Shaping a nanobody against a head-tail adaptor protein

The starting design was a 113-residue nanobody that lay against the strands and loops of a head-tail adaptor protein from Methylocystaceae. All structures and binding effects described here were computed, and none should be taken as a laboratory result. Residues are numbered sequentially along each chain, not by an antibody scheme.

Target sequence: MRAGRLDRAIAIERLGAMDIDLDGVPLDTWTTLATVPAEVVQVAADEFLTGAGVSQSTTIIFRVRYLDGLQETDRVRFNGRAYGVTSLVELGRREGLEIRATTKAADALG

Starting nanobody: DVQLVESGGGLVQPGGSLRLSCAASESLANILIMAWYRQGPGEQRELVAVINLLGDTKYADSVKGRFTISRDNAKNMVYLLMSNLRPEDTAVYYCNRENKKPWGQGTQVTVSS

Co-folded model of the target and the binder:
């Protein structure tokens, strides 16, 4: 992974307080676990019809240095928007991580 | 797999202090969450403290104000500073990455007068 291509930043967020149920912290609160440099490899917007009209989802593929512990239930915050992780692919032997994440337009139109 | 080696345990009097150390086989800069757990005789392993890559920490109520988790990425070490130790803190202490295998052998802490 070339460090010079990691010229953007993303935050890794997880629902709940770091796997500790202490002091009655609500499990419906997103917690930032890390902010890391990232490359934006691809941005794709898809349109589809719903009962409420045309909806759009945006999928972004990020590349970061390898991170242990990232889960497909986590989300990525980038430029103020949250993207749900849909897949994680290790690059090389623990050298990097490719994160596919998307906003679900159906949830936004709700 | 990430290999973890705990050290620094021992016998200490009530009110005493110990610092536990955890060496990881992978760079800590690449691990989102590190934690300390403990297991007393006949008990289930329980979470004691966590630290994330931002340095945010959380503690079990039973140790809050007495224990401090920290990480030193330059030395690739995680620490648990234990102060004002009590007999109920007696346990085998383990570091881990969010309750994931493999576990280290742990380090025994015994608080006895």
């Amino acid at each position: 992974m070339r460090a010079g291509r990691l010229d953007r930043a993303i935050a890794i967020e997880r629902l709940g307080a770091m796997d500790i149920d202490l002091d009655g912290v609500p499990l419906d609160t997103w917690t930032t676990l890390a902010t890391v440099p990232a490359e934006v490899v691809q941005v794709a917007a898809d349109e589809f019809l719903t009962g409420a009209g045309v909806s759009q989802s945006t999928t972004i593929i990020f590349r970061v240095r390898y991170l242990d512990g990232l889960q497909e239930t986590d989300r990525v915050r980038f430029n103020g928007r949250a993207y749900g992780v849909t897949s994680l692919v290790e690059l090389g032997r623990r050298e990097g991580l490719e994160i596919r994440a998307t906003t679900k337009a159906a949830d936004a139109l709700g | 797999d990430v290999q973890l080696v705990e050290s620094g345990g021992g016998l200490v009097q009530p009110g005493g202090s110990l610092r536990l150390s955890c060496a990881a086989s992978e760079s800590l800069a690449n691990i989102l969450i590190m934690a300390w757990y403990r297991q007393g005789p006949g008990e289930q392993r329980e979470l004691v403290a966590v630290i994330n890559l931002l340095g945010d920490t959380k503690y079990a109520d039973s140790v809050k104000g007495r224990f401090t988790i920290s990480r030193d990425n330059a030395k690739n070490m995680v620490y648990l500073l234990m102060s004002n130790l009590r007999p109920e803190d007696t346990a085998v202490y383990y570091c881990n990455r969010e309750n994931k295998k493999p576990w280290g052998q742990g380090t025994q802490v015994t608080v006895s007068s």

CDR1 and CDR2 of the binder gathered around target M18 and L33, with backbone hydrogen bonds to target L33 and D68. Binder E26, K64, R97 and E98 formed salt bridges with target R94, D23, D68 and R14, respectively. Each mutant was compared with the baseline, the best design so far. Swaps always refer to the binder, and target residues are marked as such.

The first mutant was L32Q+I33F. L32 had packed against target L33, G69 and L70, and I33 against target M18 and L33. It scored far below the baseline, and the model could not place it reliably. Either a polar amide or a bulky ring may have disturbed this nonpolar patch.

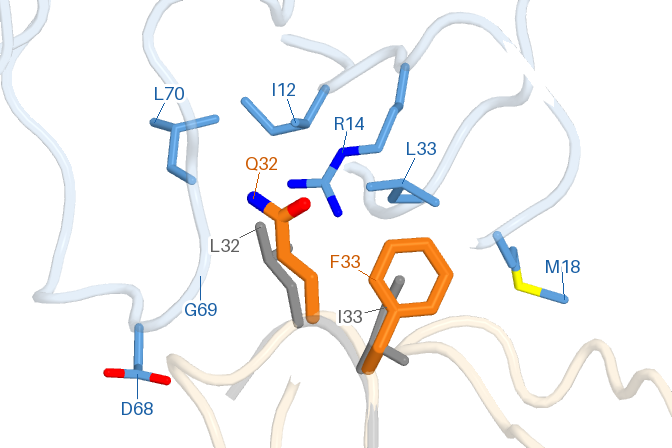
L32Q+I33F overlaid on the baseline pose near target M18, L33 and L70, with old side chains gray, new ones orange and target residues blue. Throughout, dashed lines are the polar contacts of just the one model drawn; some don't hold up in repeat predictions, and the text doesn't count them.

N52M+K58V changed two CDR2 residues that lay on target M18, with N52 also touching target L33 and K58 reaching target I20. The pair was predicted to destabilize the complex. M52 traded target M18 for T31, the short V58 missed target I20, and binder L54 lost its packing on target L33 and A34. Thinner packing probably explained the decline.

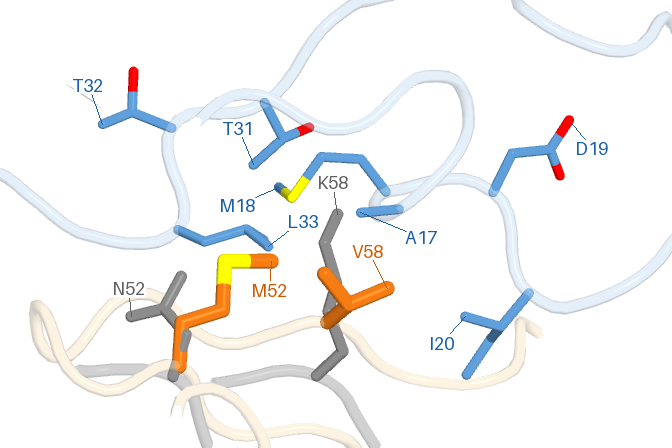
N52M+K58V beside target M18, I20, T31 and L33.

I31V+L32R+I33V+L54P altered both nonpolar CDR1 contacts, along with I31, which grazed target D68, and L54, which rested on target T32, L33 and A34. By the model, it was much less likely to bind. No dependable pose emerged, and either the charge at 32 or the rigid proline was a plausible cause.

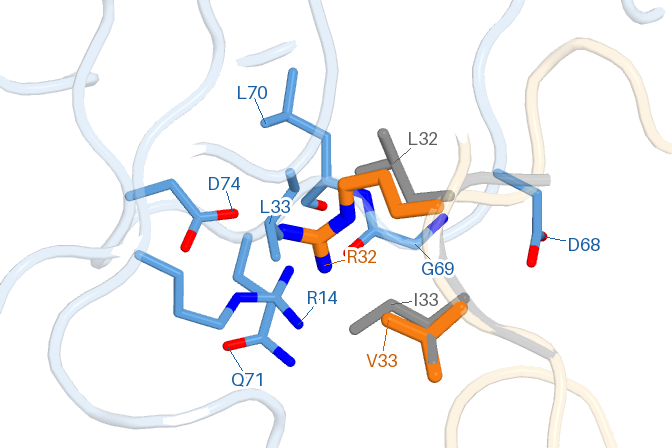
L32R and I33V on the baseline pose, near target R14, L33 and L70.

In E26Q+L53E+T57I+R97N, the swaps replaced the partners of target R94 and D68, a threonine at the edge of target M18, and L53, which packed on target A34 and shared a backbone hydrogen bond with target L33. The mutant was far inferior by the score, with no settled pose. Removing two salt bridges while putting a charge on a packing site may have been too costly.

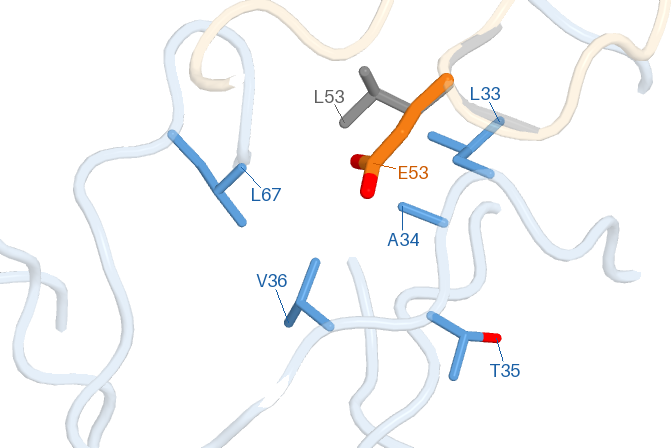
L53E on the baseline pose, beside target L33, A34 and L67.

L54P+K100V replaced the leucine on target T32 to A34 and a lysine that brushed target G69. The score fell far below the baseline, and the placement was uncertain. Proline restricts the backbone and lacks an amide hydrogen, which probably suited a loop lying against a strand poorly.

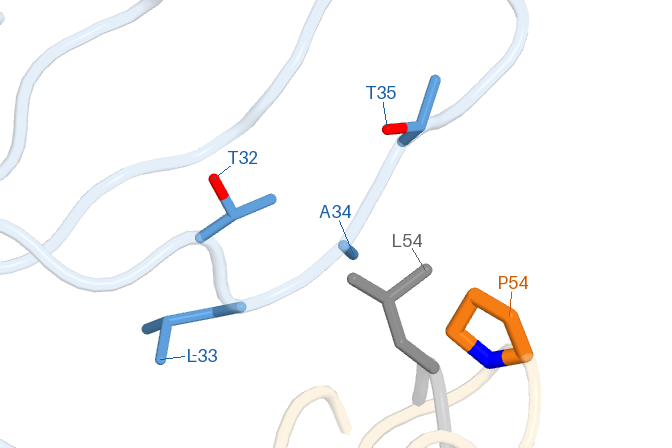
L54P beside target T32 to T35.

D56N+R97S changed an aspartate on the fringe of target M18 and T32, and the arginine paired with target D68. It scored level with the baseline, which was retained. The salt bridge vanished and binder N52 left target M18, but binder L54 gained a backbone hydrogen bond to target L33. The R97 bridge therefore seemed dispensable here, or was compensated.

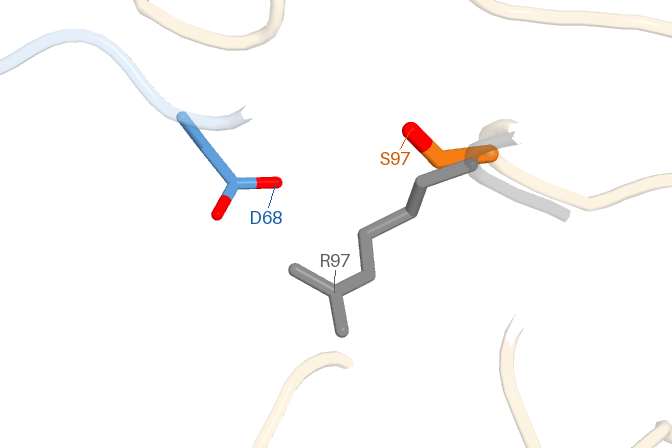
R97S beside target D68.

V50E+L53F+R97V+E98A replaced residues packed on target M18 and A34 and both CDR3 salt bridges, to target D68 and R14. The model rated it less likely to bind. F53 reached further, to target V36 and L67, but both bridges disappeared and E50 only skimmed target M18. Binder L47 and N52 also lost packing, so the losses apparently outweighed the ring's gains.

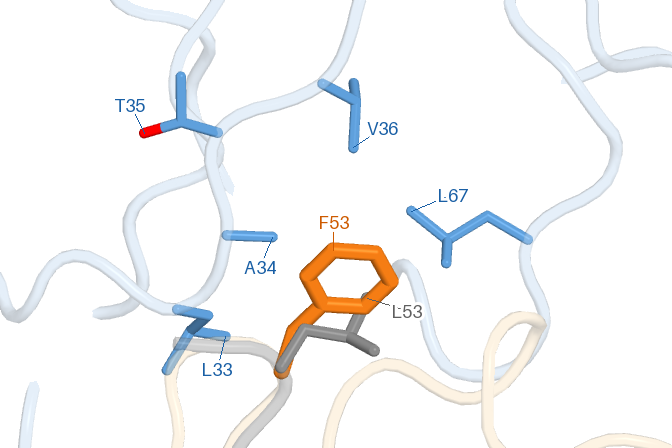
L53F among target A34, V36 and L67.

L53V+K58V shortened the side chains on target A34 and on target M18 and I20. A large destabilization was predicted, and no convincing pose was found. Valine branches close to the backbone and may have lacked the reach needed at either site.

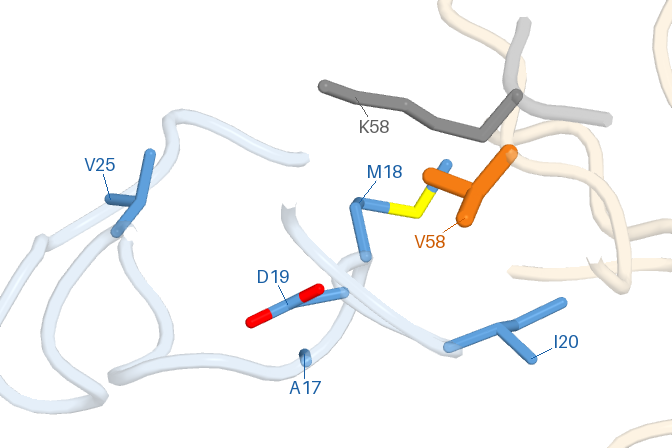
K58V near target M18 and I20.

N30D+L32E changed the two residues whose backbones hydrogen-bonded to target D68. This mutant scored far below the baseline and could not be positioned with confidence. Two new carboxylates beside an aspartate would be expected to repel it, and glutamate was a poor substitute for leucine's nonpolar surface.

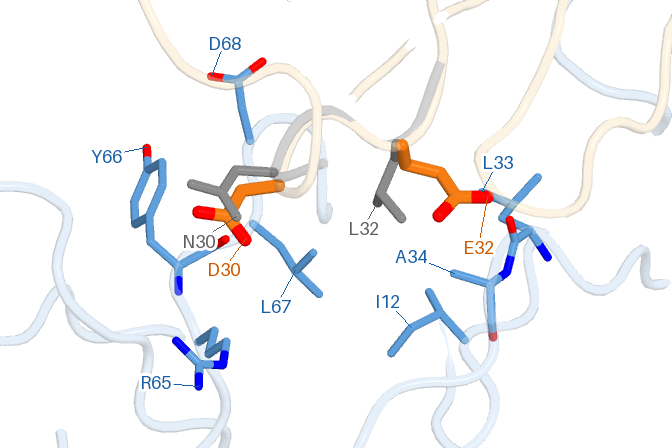
N30D+L32E on the baseline pose, near target L33, L67 and D68.

V50G+L54F+R97K+E98R altered the packing on target M18 and T32 to A34, together with the partners of target D68 and R14. By the score it was greatly inferior, and its pose was unresolved. Arginine at 98 would have faced another arginine, target R14, although the other swaps could also have contributed.

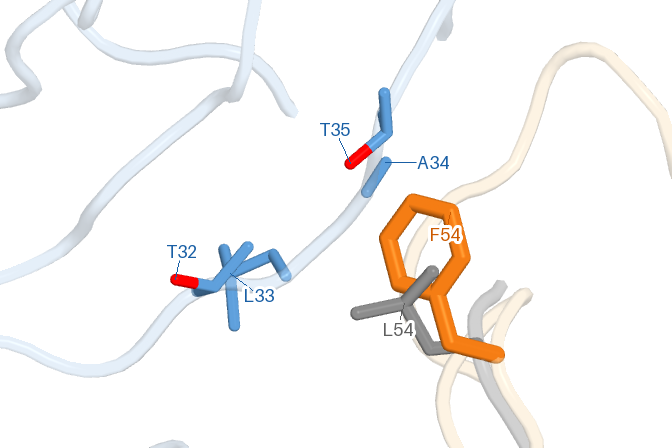
L54F on the baseline pose, beside target T32 to T35.

L32K+N52S+T57I+R97S replaced two residues packed on target L33, the threonine near target M18 and the arginine on target D68. Binding became much less likely in the model, which gave no reliable pose. R97S had been tolerated before, so suspicion fell on the others, especially another charge at 32.

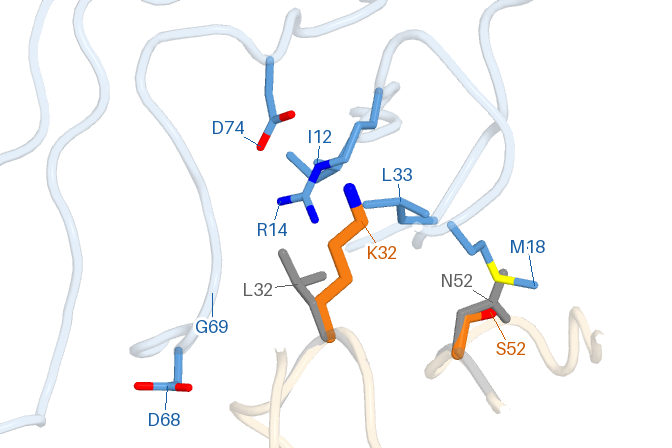
L32K and N52S on the baseline pose, near target M18, L33 and D68.

I33V+N52T+L54F+E98R changed three residues around target L33 and the partner of target R14. It was predicted to destabilize the complex severely, leaving no trustworthy arrangement. It shared L54F and E98R with an earlier low scorer, pointing to the ring, the charge reversal or both.

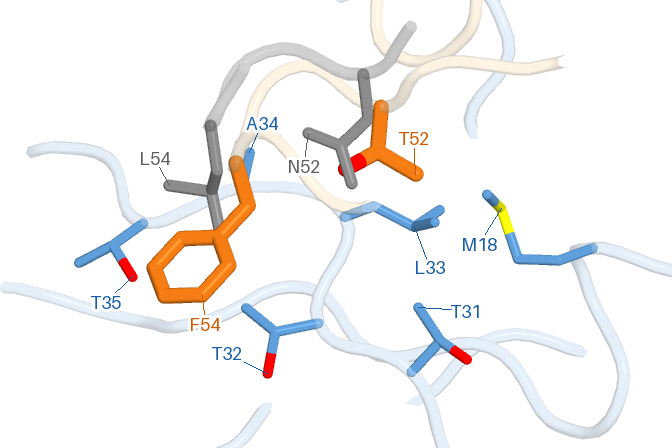
N52T and L54F near target M18, T32 and L33.

T57S+K100R made two conservative swaps at residues that only grazed target M18 and G69, respectively. The mutant scored above the baseline and replaced it. R100 formed a salt bridge with target D68, while S57 remained peripheral and binder R97 kept its bridge but lost its packing. Arginine's broad charged group, giving the aspartate a second partner, was the likelier source of the gain.

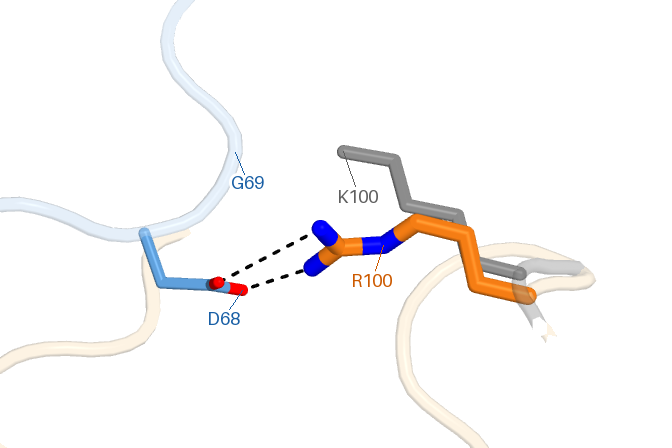
K100R beside target D68 and G69.

On this new baseline, D56N+K101S changed the aspartate bordering target M18 and T32 and a lysine with no lasting target contact. The score was essentially unchanged, and neither swap was kept. N56 stayed marginal and S101 found no partner, suggesting that neither original charge mattered much.

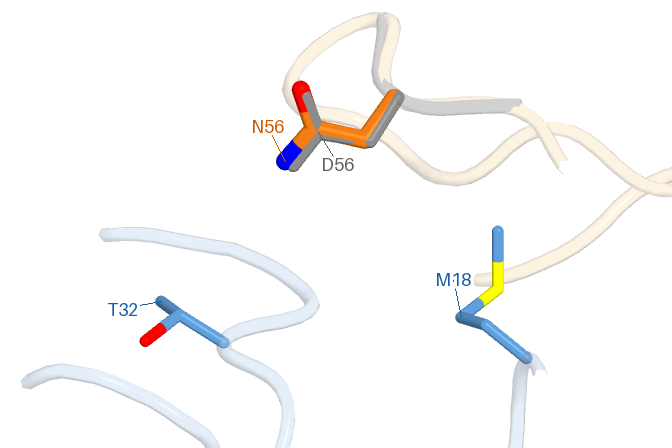
D56N near target M18 and T32.

L54E+D56Q replaced the leucine on target T32, L33 and A34 and the same peripheral aspartate. It was predicted to stabilize the complex and became the baseline. E54 preserved the packing and added hydrogen bonds to the backbone of target L33 and T35. Q56 touched the target only lightly, and binder V50 gained target I20. Glutamate probably suited this site because its flexible stem could pack while its tip accepted a hydrogen bond.

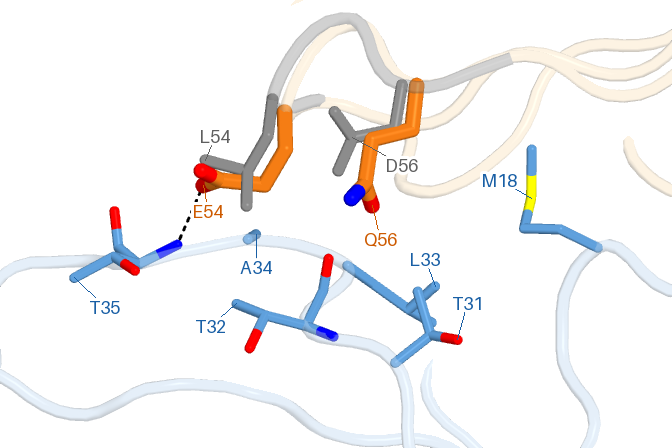
L54E+D56Q beside target M18 and T31 to T35.

E54Y+E98T replaced that glutamate on target T32 to T35 and the one paired with target R14. The mutant was far inferior by the score and had no well-defined pose. Tyrosine could not be expected to copy the carboxylate's bonding, nor threonine to form the salt bridge.

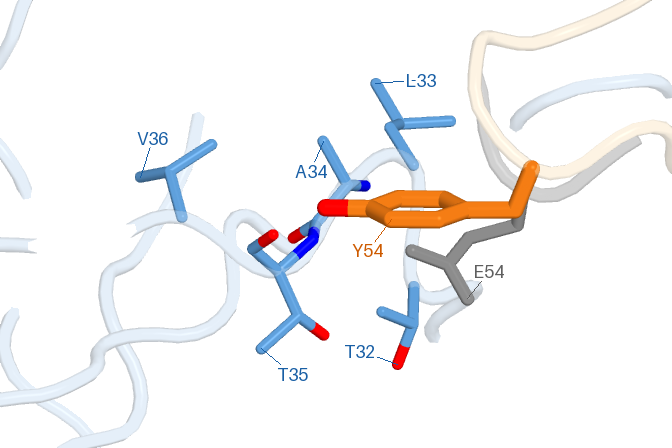
E54Y on the baseline pose, beside target T32 to V36.

N52E+K58V returned to the residues covering target M18, I20 and L33. By the model, binding was far less likely, and the pose was indeterminate. A charge between methionine and leucine was probably unfavorable, though K58V had also accompanied a decline each time it appeared.

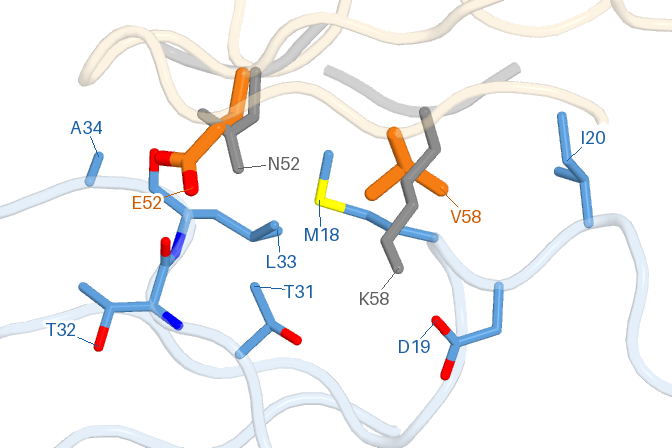
N52E+K58V near target M18, I20 and L33.

I33L+V50I+L53T+E98S changed residues packed on target L33, on M18 and I20, and on A34, plus the partner of target R14. It scored far below the baseline. The first three positions kept their contacts, and T53 even added a hydrogen bond. However, S98 lost touch with the target, and binder E54 lost its packing and backbone bond with target L33. Those losses were the likely cause.

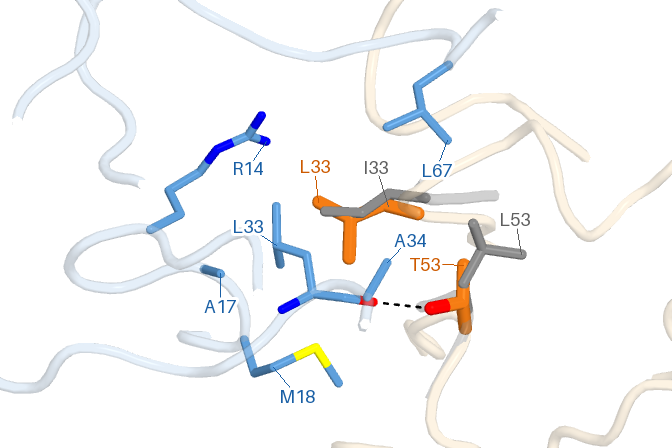
I33L and L53T near target R14, L33 and A34.

L28V+I33V+V50T+N52L changed a leucine with no steady contact and three residues of the central patch: I33 on target L33, V50 on target M18 and I20, and N52 on target M18 and L33. The mutant was superior by the score and was adopted. L52 packed on target M18 and L33, while V33 and T50 largely withdrew and V28 stayed clear. Binder L32 gained target L67 and D68, and binder E54 added a hydrogen bond to target T35. Leucine plausibly matched the nonpolar patch better than asparagine, perhaps helped by smaller neighbors, but no swap was tested alone.

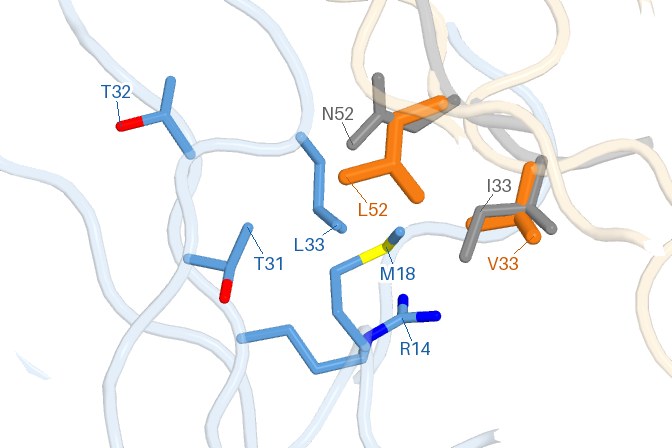
N52L and I33V near target R14, M18 and L33.

That mutant was the best overall. It carried L28V+I33V+V50T+N52L+L54E+D56Q+T57S+K100R and scored far above the starting design, with a confidently predicted interface.

Final nanobody: DVQLVESGGGLVQPGGSLRLSCAASESVANILVMAWYRQGPGEQRELVATILLEGQSKYADSVKGRFTISRDNAKNMVYLLMSNLRPEDTAVYYCNRENRKPWGQGTQVTVSS

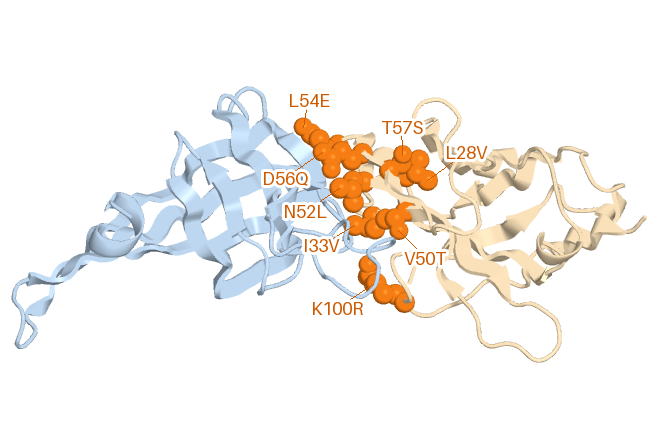
The final complex, with the target pale blue, the binder pale orange and side chains that differ from the start as orange spheres.

For this target, the predictions favored nonpolar cover around target M18 and L33: leucines at binder positions 32, 52 and 53, and the long K58 reaching target M18 and I20. They favored backbone hydrogen bonds from binder 30 and 32 to target D68, and from 53 and 54 to target L33, with glutamate at 54 also bonding to target T35. At the rim, the preferred design set E26 against target R94, E98 against target R14, and R97 and R100 against target D68. Binder positions 33 and 50 could accept smaller residues alongside L52, and 56 and 101 appeared tolerant.

The predictions disfavored polar or charged residues at 32, proline or aromatic rings at 54, valine at 58, and every tested replacement of L53 or E98. Since all swaps came in combinations, these recurring patterns are firmer guides than the verdict on any single one.